# Replacements in a minibinder against a Natronococcus protein

The binder covered a surface of helices, loops and an exposed strand edge on the Halobacterial output domain-containing protein from Natronococcus. Binding effects and structures described here came from computation, not experiment.

Target sequence: MSVSPPSDRLTPIDDAAGRTVYYDADRDTYHVWWTDDGPQSASTALVLAVGAVLETDPAELEALSRRVDPDALDALFSHWARHGLESGRVSFQFARCSVTGYASGEFRIELPDSD

Starting binder, 83 residues: SEENRKKILKIAEEVKGYEEGYKDGTIELIEIMENMVIFVVSSGENIYRVVVVTLDGDEIDIKIYSFDSKEDALKKVEEVKNN

Backbone model:
């Protein structure tokens, strides 16, 4: 299943280890797409993308396992990739960002509104 | 409805399998309602997750909340049940 192209309003901001992170200025949200055809797991793609969004070395972020079981997340996304007719989403906080993962392989990352 | 209940029960079994099959997660509580299943999962010391699975039309919506104590996780369960 191929990754859908970004919408017209998305602009690239960085390259998270071979995945482009896109920014939606209207919503102030960041987007990255994971596919099951590469060597990188969905959880790894998310951590790298959040590092790019926060301009922080991924090794300095809080452990993803504090928020979600990374192996369970990977299994969920692999399941969705194999069963392309299913739809769904998973939401959680990670590194103070609001993260939503979609069955399409998209992760939507939103920074907190902090002073 | 009975159809939605059957769907939510099937989803609950899949989520349970993911949580039990991956690392040291222990399911502490399962609450099943018509369009929603709530899991409380412990993982290591002072890591508690509340996993809320709902049917949103034809879409499965999973929300995961993390807490440092079981008491706070159980408070979240009651919050979700009352909304």
């Amino acid at each position: 299943m191929s990754v859908s192209p970004p919408s017209d309003r998305l602009t690239p901001i960085d390259d998270a280890a071979g995945r482009t992170v896109y920014y939606d200025a209207d919503r102030d949200t960041y987007h990255v797409w994971w596919t099951d055809d590469g060597p990188q797991s969905a959880s790894t793609a998310l951590v790298l993308a959040v590092g790019a969004v926060l301009e922080t070395d991924p090794a300095e972020l809080e452990a993803l396992s504090r928020r979600v079981d990374p192996d369970a997340l990977d299994a969920l996304f692999s399941h969705w990739a194999r069963h392309g007719l299913e739809s769904g989403r998973v939401s959680f906080q990670f590194a103070r960002c609001s993260v939503t993962g979609y069955a399409s392989g998209e992760f939507r990352i939103e920074l907190p509104d902090s002073d | 409805s009975e159809e939605n209940r059957k769907k939510i029960l099937k989803i609950a079994e899949e989520v349970k399998g993911y949580e039990e099959g991956y690392k040291d997660g222990t399911i502490e509580l399962i609450e099943i309602m018509e369009n929603m299943v709530i899991f409380v999962v412990s993982s290591g010391e002072n890591i508690y997750r509340v996993v809320v699975v709902t049917l949103d039309g034809d879409e499965i919506d999973i929300k995961i909340y993390s807490f440092d104590s079981k008491e706070d996780a159980l408070k979240k369960v009651e919050e979700v049940k009352n909304n």

The binder's fourth strand paired with target Arg89 to Ser91, while its first helix lay against target Ala75 and Leu76. Each step made replacements in the template, the best binder so far, and was compared with it.

## Tyrosine 22 to proline, isoleucine 62 to asparagine

This pair was predicted to impair binding severely, leaving no reliable pose. Loop residue Tyr22 had rested on target Asp71 and Ala72, and strand residue Ile62 on target Val90, a greasy neighbor probably ill suited to asparagine.

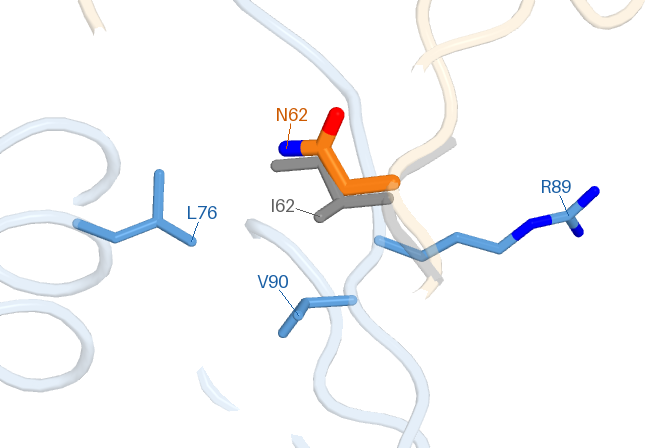
Isoleucine 62 to asparagine, overlaid on the template's pose (old side chain gray, new orange), with target Leu76, Arg89 and Val90 in blue. Only one of the repeated predictions is pictured each time, with dashes for its possible hydrogen bonds; only those that persist from model to model count as bonds in the text.

## Arginine 49 to lysine, aspartate 56 to serine, isoleucine 64 to glutamine

Predicted binding was far worse, with no dependable placement. In the third strand, Arg49 had hydrogen-bonded to target Ser65's backbone and Asp56 had paired with target Arg89. Fourth-strand Ile64 had covered target Val68 and Val90, where polar glutamine plausibly fitted poorly.

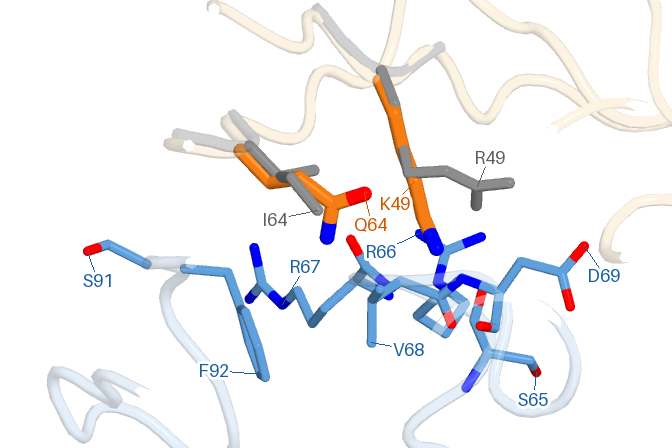
Isoleucine 64 to glutamine and arginine 49 to lysine, overlaid near target Ser65, Val68 and Phe92.

## Tyrosine 18 to methionine, lysine 63 to leucine, isoleucine 64 to arginine

The variant was far inferior by the score and could not be placed confidently. Helical Tyr18 had contacted target Ala75 and Leu76, while Lys63 only grazed target Ser91. Putting Arg64's charge against the target's valines may have been costly.

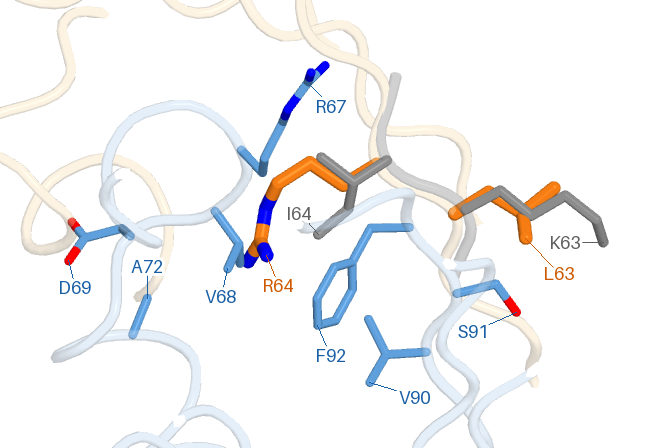
Isoleucine 64 to arginine and lysine 63 to leucine, overlaid near target Val68, Val90 and Ser91.

## Glutamate 19 to tyrosine, glutamate 59 to leucine

These replacements were predicted to improve binding and entered the template. Tyr19, in the first helix, removed a negative charge near target Asp69, presumably easing repulsion. Strand residue Leu59 still lay on target Ser87 and Gly88, though glutamate's salt bridge to target Arg89 was gone.

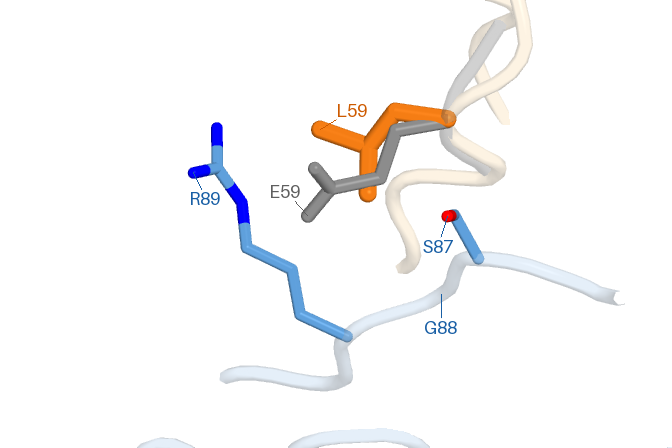
Glutamate 59 to leucine beside target Ser87, Gly88 and Arg89.

## Isoleucine 47 to alanine, arginine 49 to alanine, isoleucine 64 to valine

Shortening these side chains greatly impaired predicted binding. Ile47's contact with target Arg66 disappeared, as did Arg49's hydrogen bonds to the target backbone. Val64 kept the strand pairing but no longer reached target Val68 and Val90.

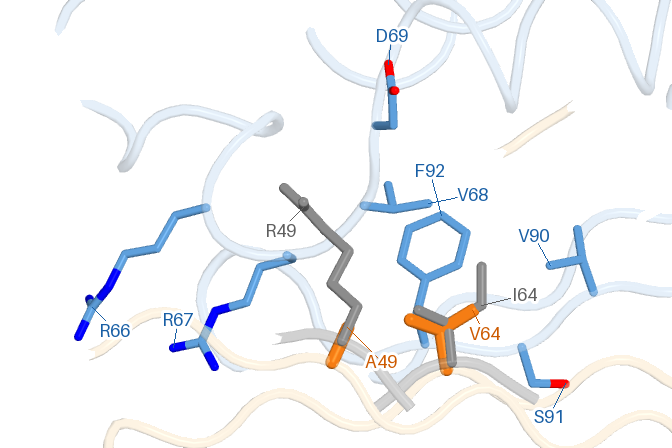
Isoleucine 64 to valine and arginine 49 to alanine near target Val68 and Val90.

## Tyrosine 18 to valine, tyrosine 19 to threonine, isoleucine 62 to glutamine

This design was predicted to bind far worse. Its pose shifted, Val18 lacked tyrosine's hydrogen bond to target Ala72, and Thr19 made no lasting contact. Gln62 kept its backbone bonds but lost target Leu76, suggesting that pairing alone was insufficient.

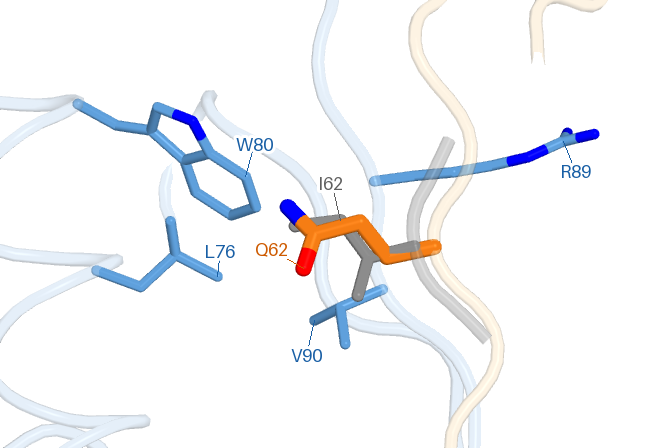
Isoleucine 62 to glutamine near target Leu76 and Val90.

## Tyrosine 18 to histidine, arginine 49 to lysine, aspartate 61 to histidine

By the score this combination was far inferior, and its pose was uncertain. Tyr18 and Arg49 had bonded to the target backbone, and Asp61 had formed a salt bridge with target Arg89, which histidine cannot reproduce.

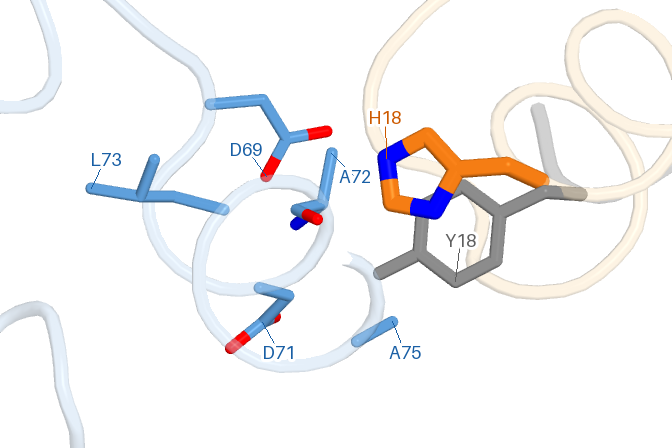
Tyrosine 18 to histidine, overlaid near target Ala72 and Ala75.

## Tyrosine 18 to tryptophan, isoleucine 64 to leucine

The pair was predicted to impair binding. Trp18 exchanged the hydrogen bond to target Ala72 for contact with target Leu76 and His79. Leu64 kept both valine contacts and added target Phe92, so the contacts offered no clear explanation.

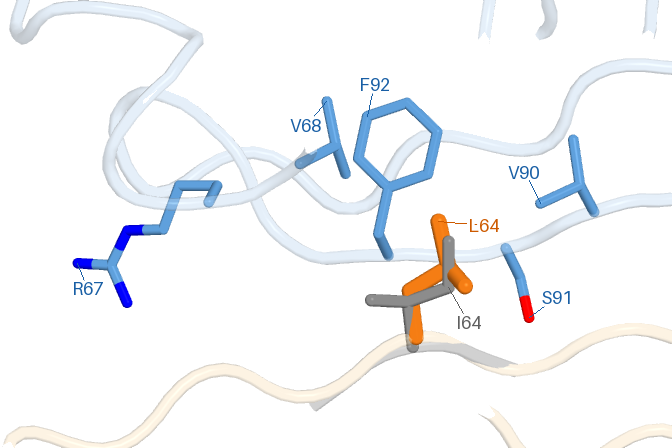
Isoleucine 64 to leucine near target Val68, Val90 and Phe92.

## Tyrosine 18 to methionine, leucine 59 to tyrosine, isoleucine 60 to proline

The result was superior by the score and became the template. Flexible Met18 left target Ala72 for Ala75, Leu76 and His79, and Tyr59 reached target Leu85. Pro60, lacking an amide hydrogen, gave up the backbone bond to target Ser87 but nestled against Trp80, Leu85 and Gly88. Broader hydrophobic coverage probably helped, and binder Glu14 gained a hydrogen bond to target His79.

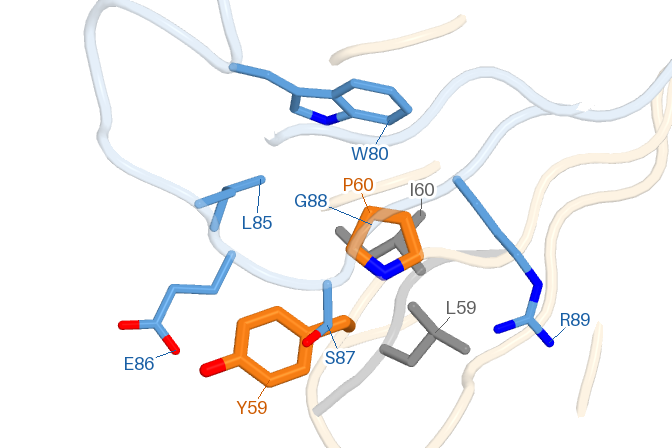
Isoleucine 60 to proline and leucine 59 to tyrosine near target Trp80, Leu85 and Ser87.

## Glutamate 14 to alanine, tyrosine 59 to leucine, aspartate 68 to glutamate

Worse binding was predicted. Helical Ala14 could not hydrogen-bond to target His79, and both Leu59 and Pro60 lost target Leu85. Loop residue Glu68 preserved the salt bridge to target Arg66, so the losses seemed likelier causes.

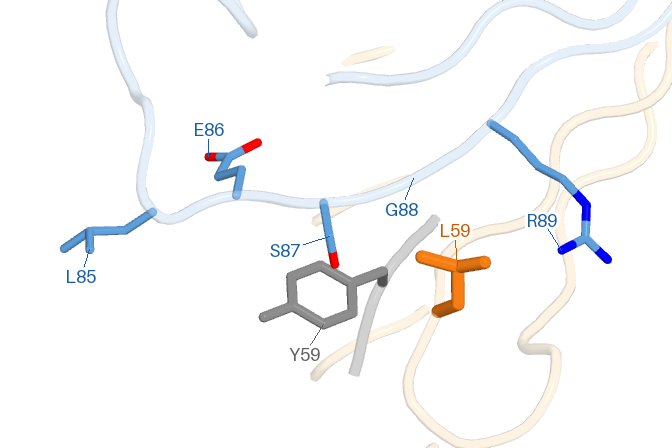
Tyrosine 59 to leucine near target Leu85, Ser87 and Arg89.

## Tyrosine 22 to serine, lysine 23 to proline, aspartate 56 to glutamate

This variant was predicted to bind better and took over as the template. Ser22 hydrogen-bonded to target Asp69 in place of tyrosine's bond to Asp71. Pro23 settled against target Asp71, where lysine had made no stable contact, and may have stiffened the loop. Glu56 retained the salt bridge to target Arg89.

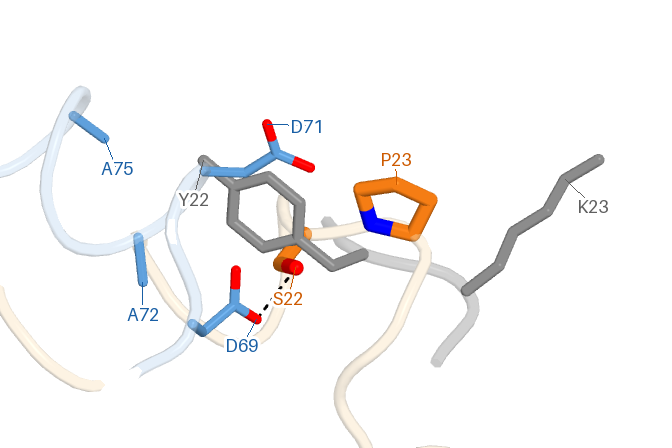
Tyrosine 22 to serine and lysine 23 to proline beside target Asp69 and Asp71.

## Isoleucine 64 to phenylalanine, aspartate 68 to glutamate

Together these sharply impaired predicted binding. Phe64 added target Phe92 and Glu68 formed a salt bridge with target Arg66, but Ser22 lost target Asp69 and Ile47 lost target Arg66. The bulky ring may have unsettled the interface.

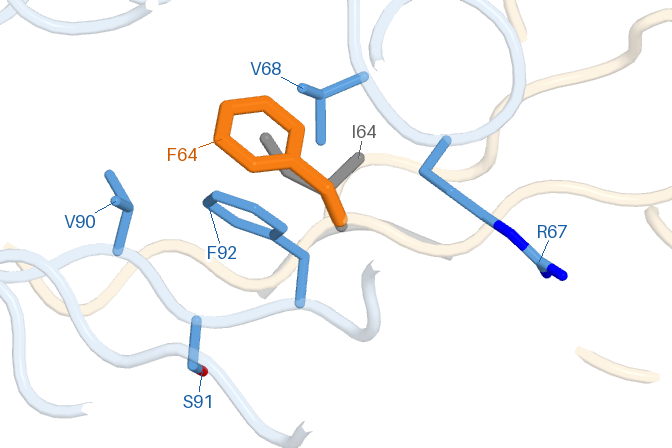
Isoleucine 64 to phenylalanine near target Val68, Val90 and Phe92.

## Aspartate 61 to asparagine, isoleucine 62 to threonine

Binding was predicted to be far worse, and no trustworthy pose emerged. Asn61 removed a charge that had complemented target Arg89, while Thr62 offered less hydrophobic surface for target Leu76 and Val90. Either could have mattered.

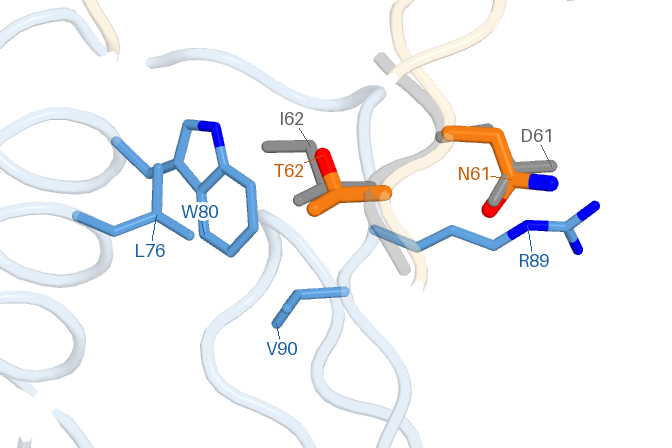
Isoleucine 62 to threonine and aspartate 61 to asparagine, overlaid near target Leu76, Arg89 and Val90.

## Tyrosine 19 to histidine, arginine 49 to glutamine, tyrosine 59 to leucine

This set proved inferior by the score. His19 still touched target Ala72, but the shorter Gln49 kept the backbone bond to target Ser65 without the one to Arg67. Leu59 again missed target Leu85.

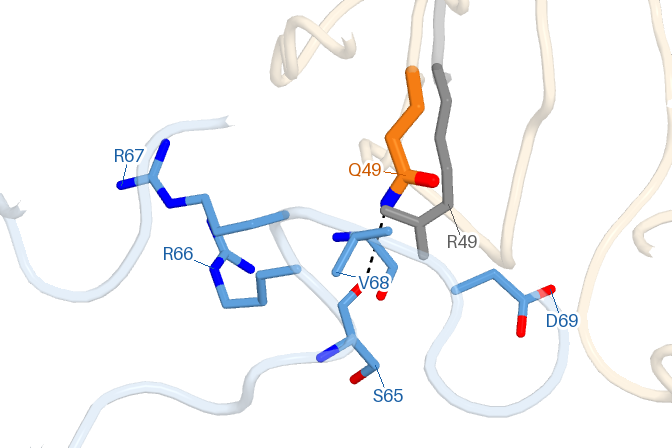
Arginine 49 to glutamine beside target Ser65, Arg67 and Val68.

## Glutamate 14 to leucine, lysine 63 to histidine

Predicted binding was essentially unchanged, and the template stayed. Leu14 leaned on target His79 without glutamate's hydrogen bond, while His63, like lysine, merely brushed target Ser91. Tyr59 and Pro60 lost target Leu85, suggesting that this contact was not indispensable.

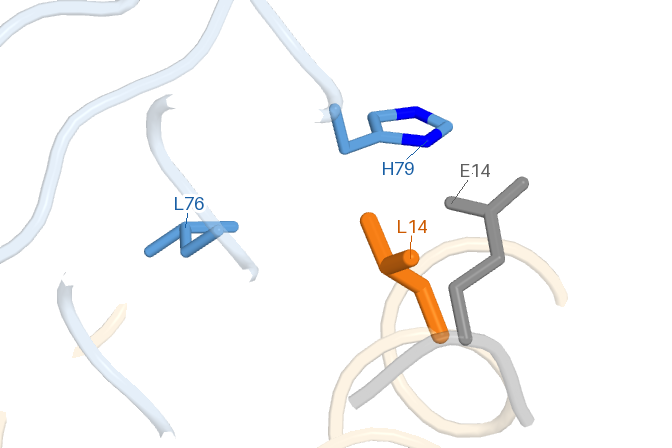
Glutamate 14 to leucine beside target Leu76 and His79.

## Tyrosine 19 to leucine, isoleucine 62 to phenylalanine, isoleucine 64 to valine

These replacements were predicted to impair binding greatly. Phe62 reached target Trp80, but Val64 lost target Val90 and Leu19 scarcely met target Ala72. Hydrogen bonds from Glu14 to target His79 and Arg49 to target Arg67 also vanished, perhaps reflecting poorer fit.

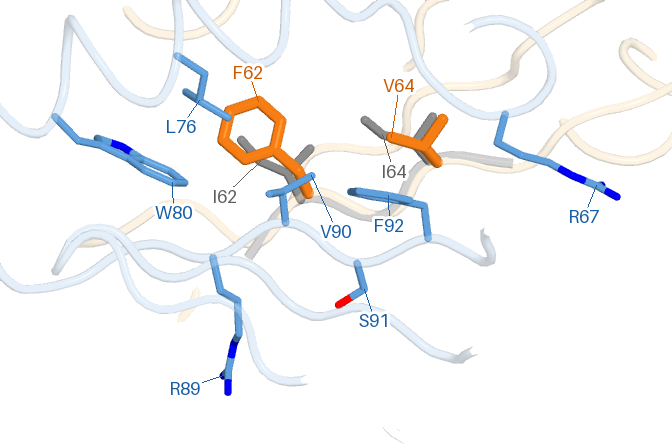
Isoleucine 62 to phenylalanine and isoleucine 64 to valine near target Leu76, Trp80 and Val90.

## Tyrosine 19 to tryptophan, tyrosine 59 to leucine, isoleucine 64 to leucine

The design was predicted to bind worse. Trp19 kept tyrosine's contact with target Ala72, Leu59 lost target Leu85, and Arg49 lost its bond to target Arg67. Leu64 reached target Phe92, which again apparently failed to compensate.

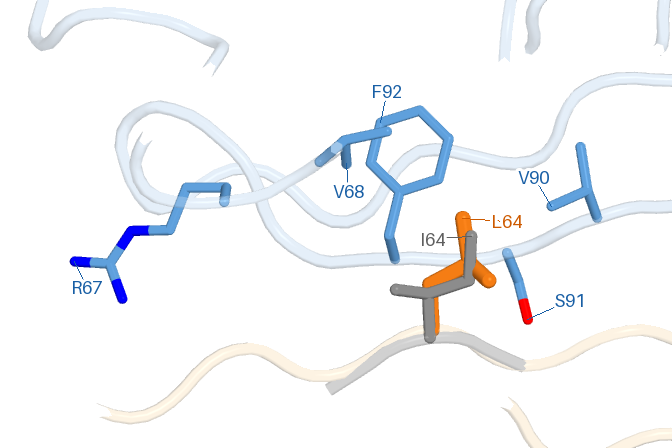
Isoleucine 64 to leucine among target Val68, Val90 and Phe92.

## The resulting binder

The best design carried Met18, Tyr19, Ser22, Pro23, Glu56, Tyr59 and Pro60. It was predicted to bind far better than the start, with a confidently modelled interface.

Its sequence: SEENRKKILKIAEEVKGMYEGSPDGTIELIEIMENMVIFVVSSGENIYRVVVVTLEGDYPDIKIYSFDSKEDALKKVEEVKNN

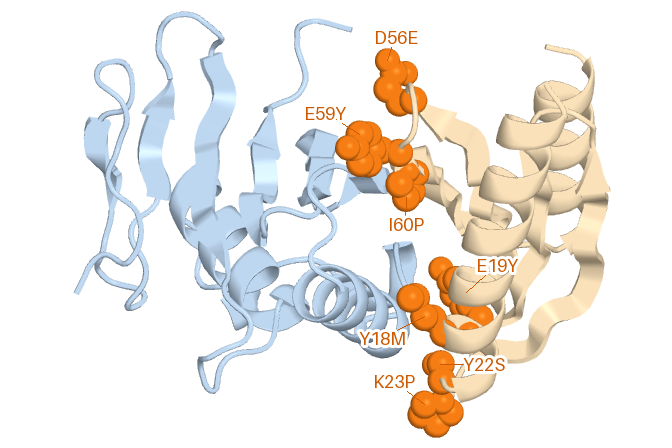
The final complex, with the target pale blue, the binder pale orange and replaced side chains as orange spheres.

## What the predictions favored

Replacements always came in groups, so individual preferences remained inferences. The predictions favored a binder strand paired with target Arg89 and Ser91, with Ile62 and Ile64 covering target Leu76, Val90 and Val68. Every variant altering either isoleucine fared worse, whether the substitute was polar, smaller, larger or differently branched.

Around that core, they favored Arg49 reaching the target backbone, and acidic binder residues 56 and 61 facing target Arg89. Met18 suited the target helix, Tyr59 and Pro60 the region around target Leu85, and Ser22 and Pro23 the target's Asp69 and Asp71. Binder positions 14 and 63 appeared more tolerant. The changes to avoid were shortening Arg49, placing negative charge near target Asp69, and trading the isoleucines' fit for extra contacts.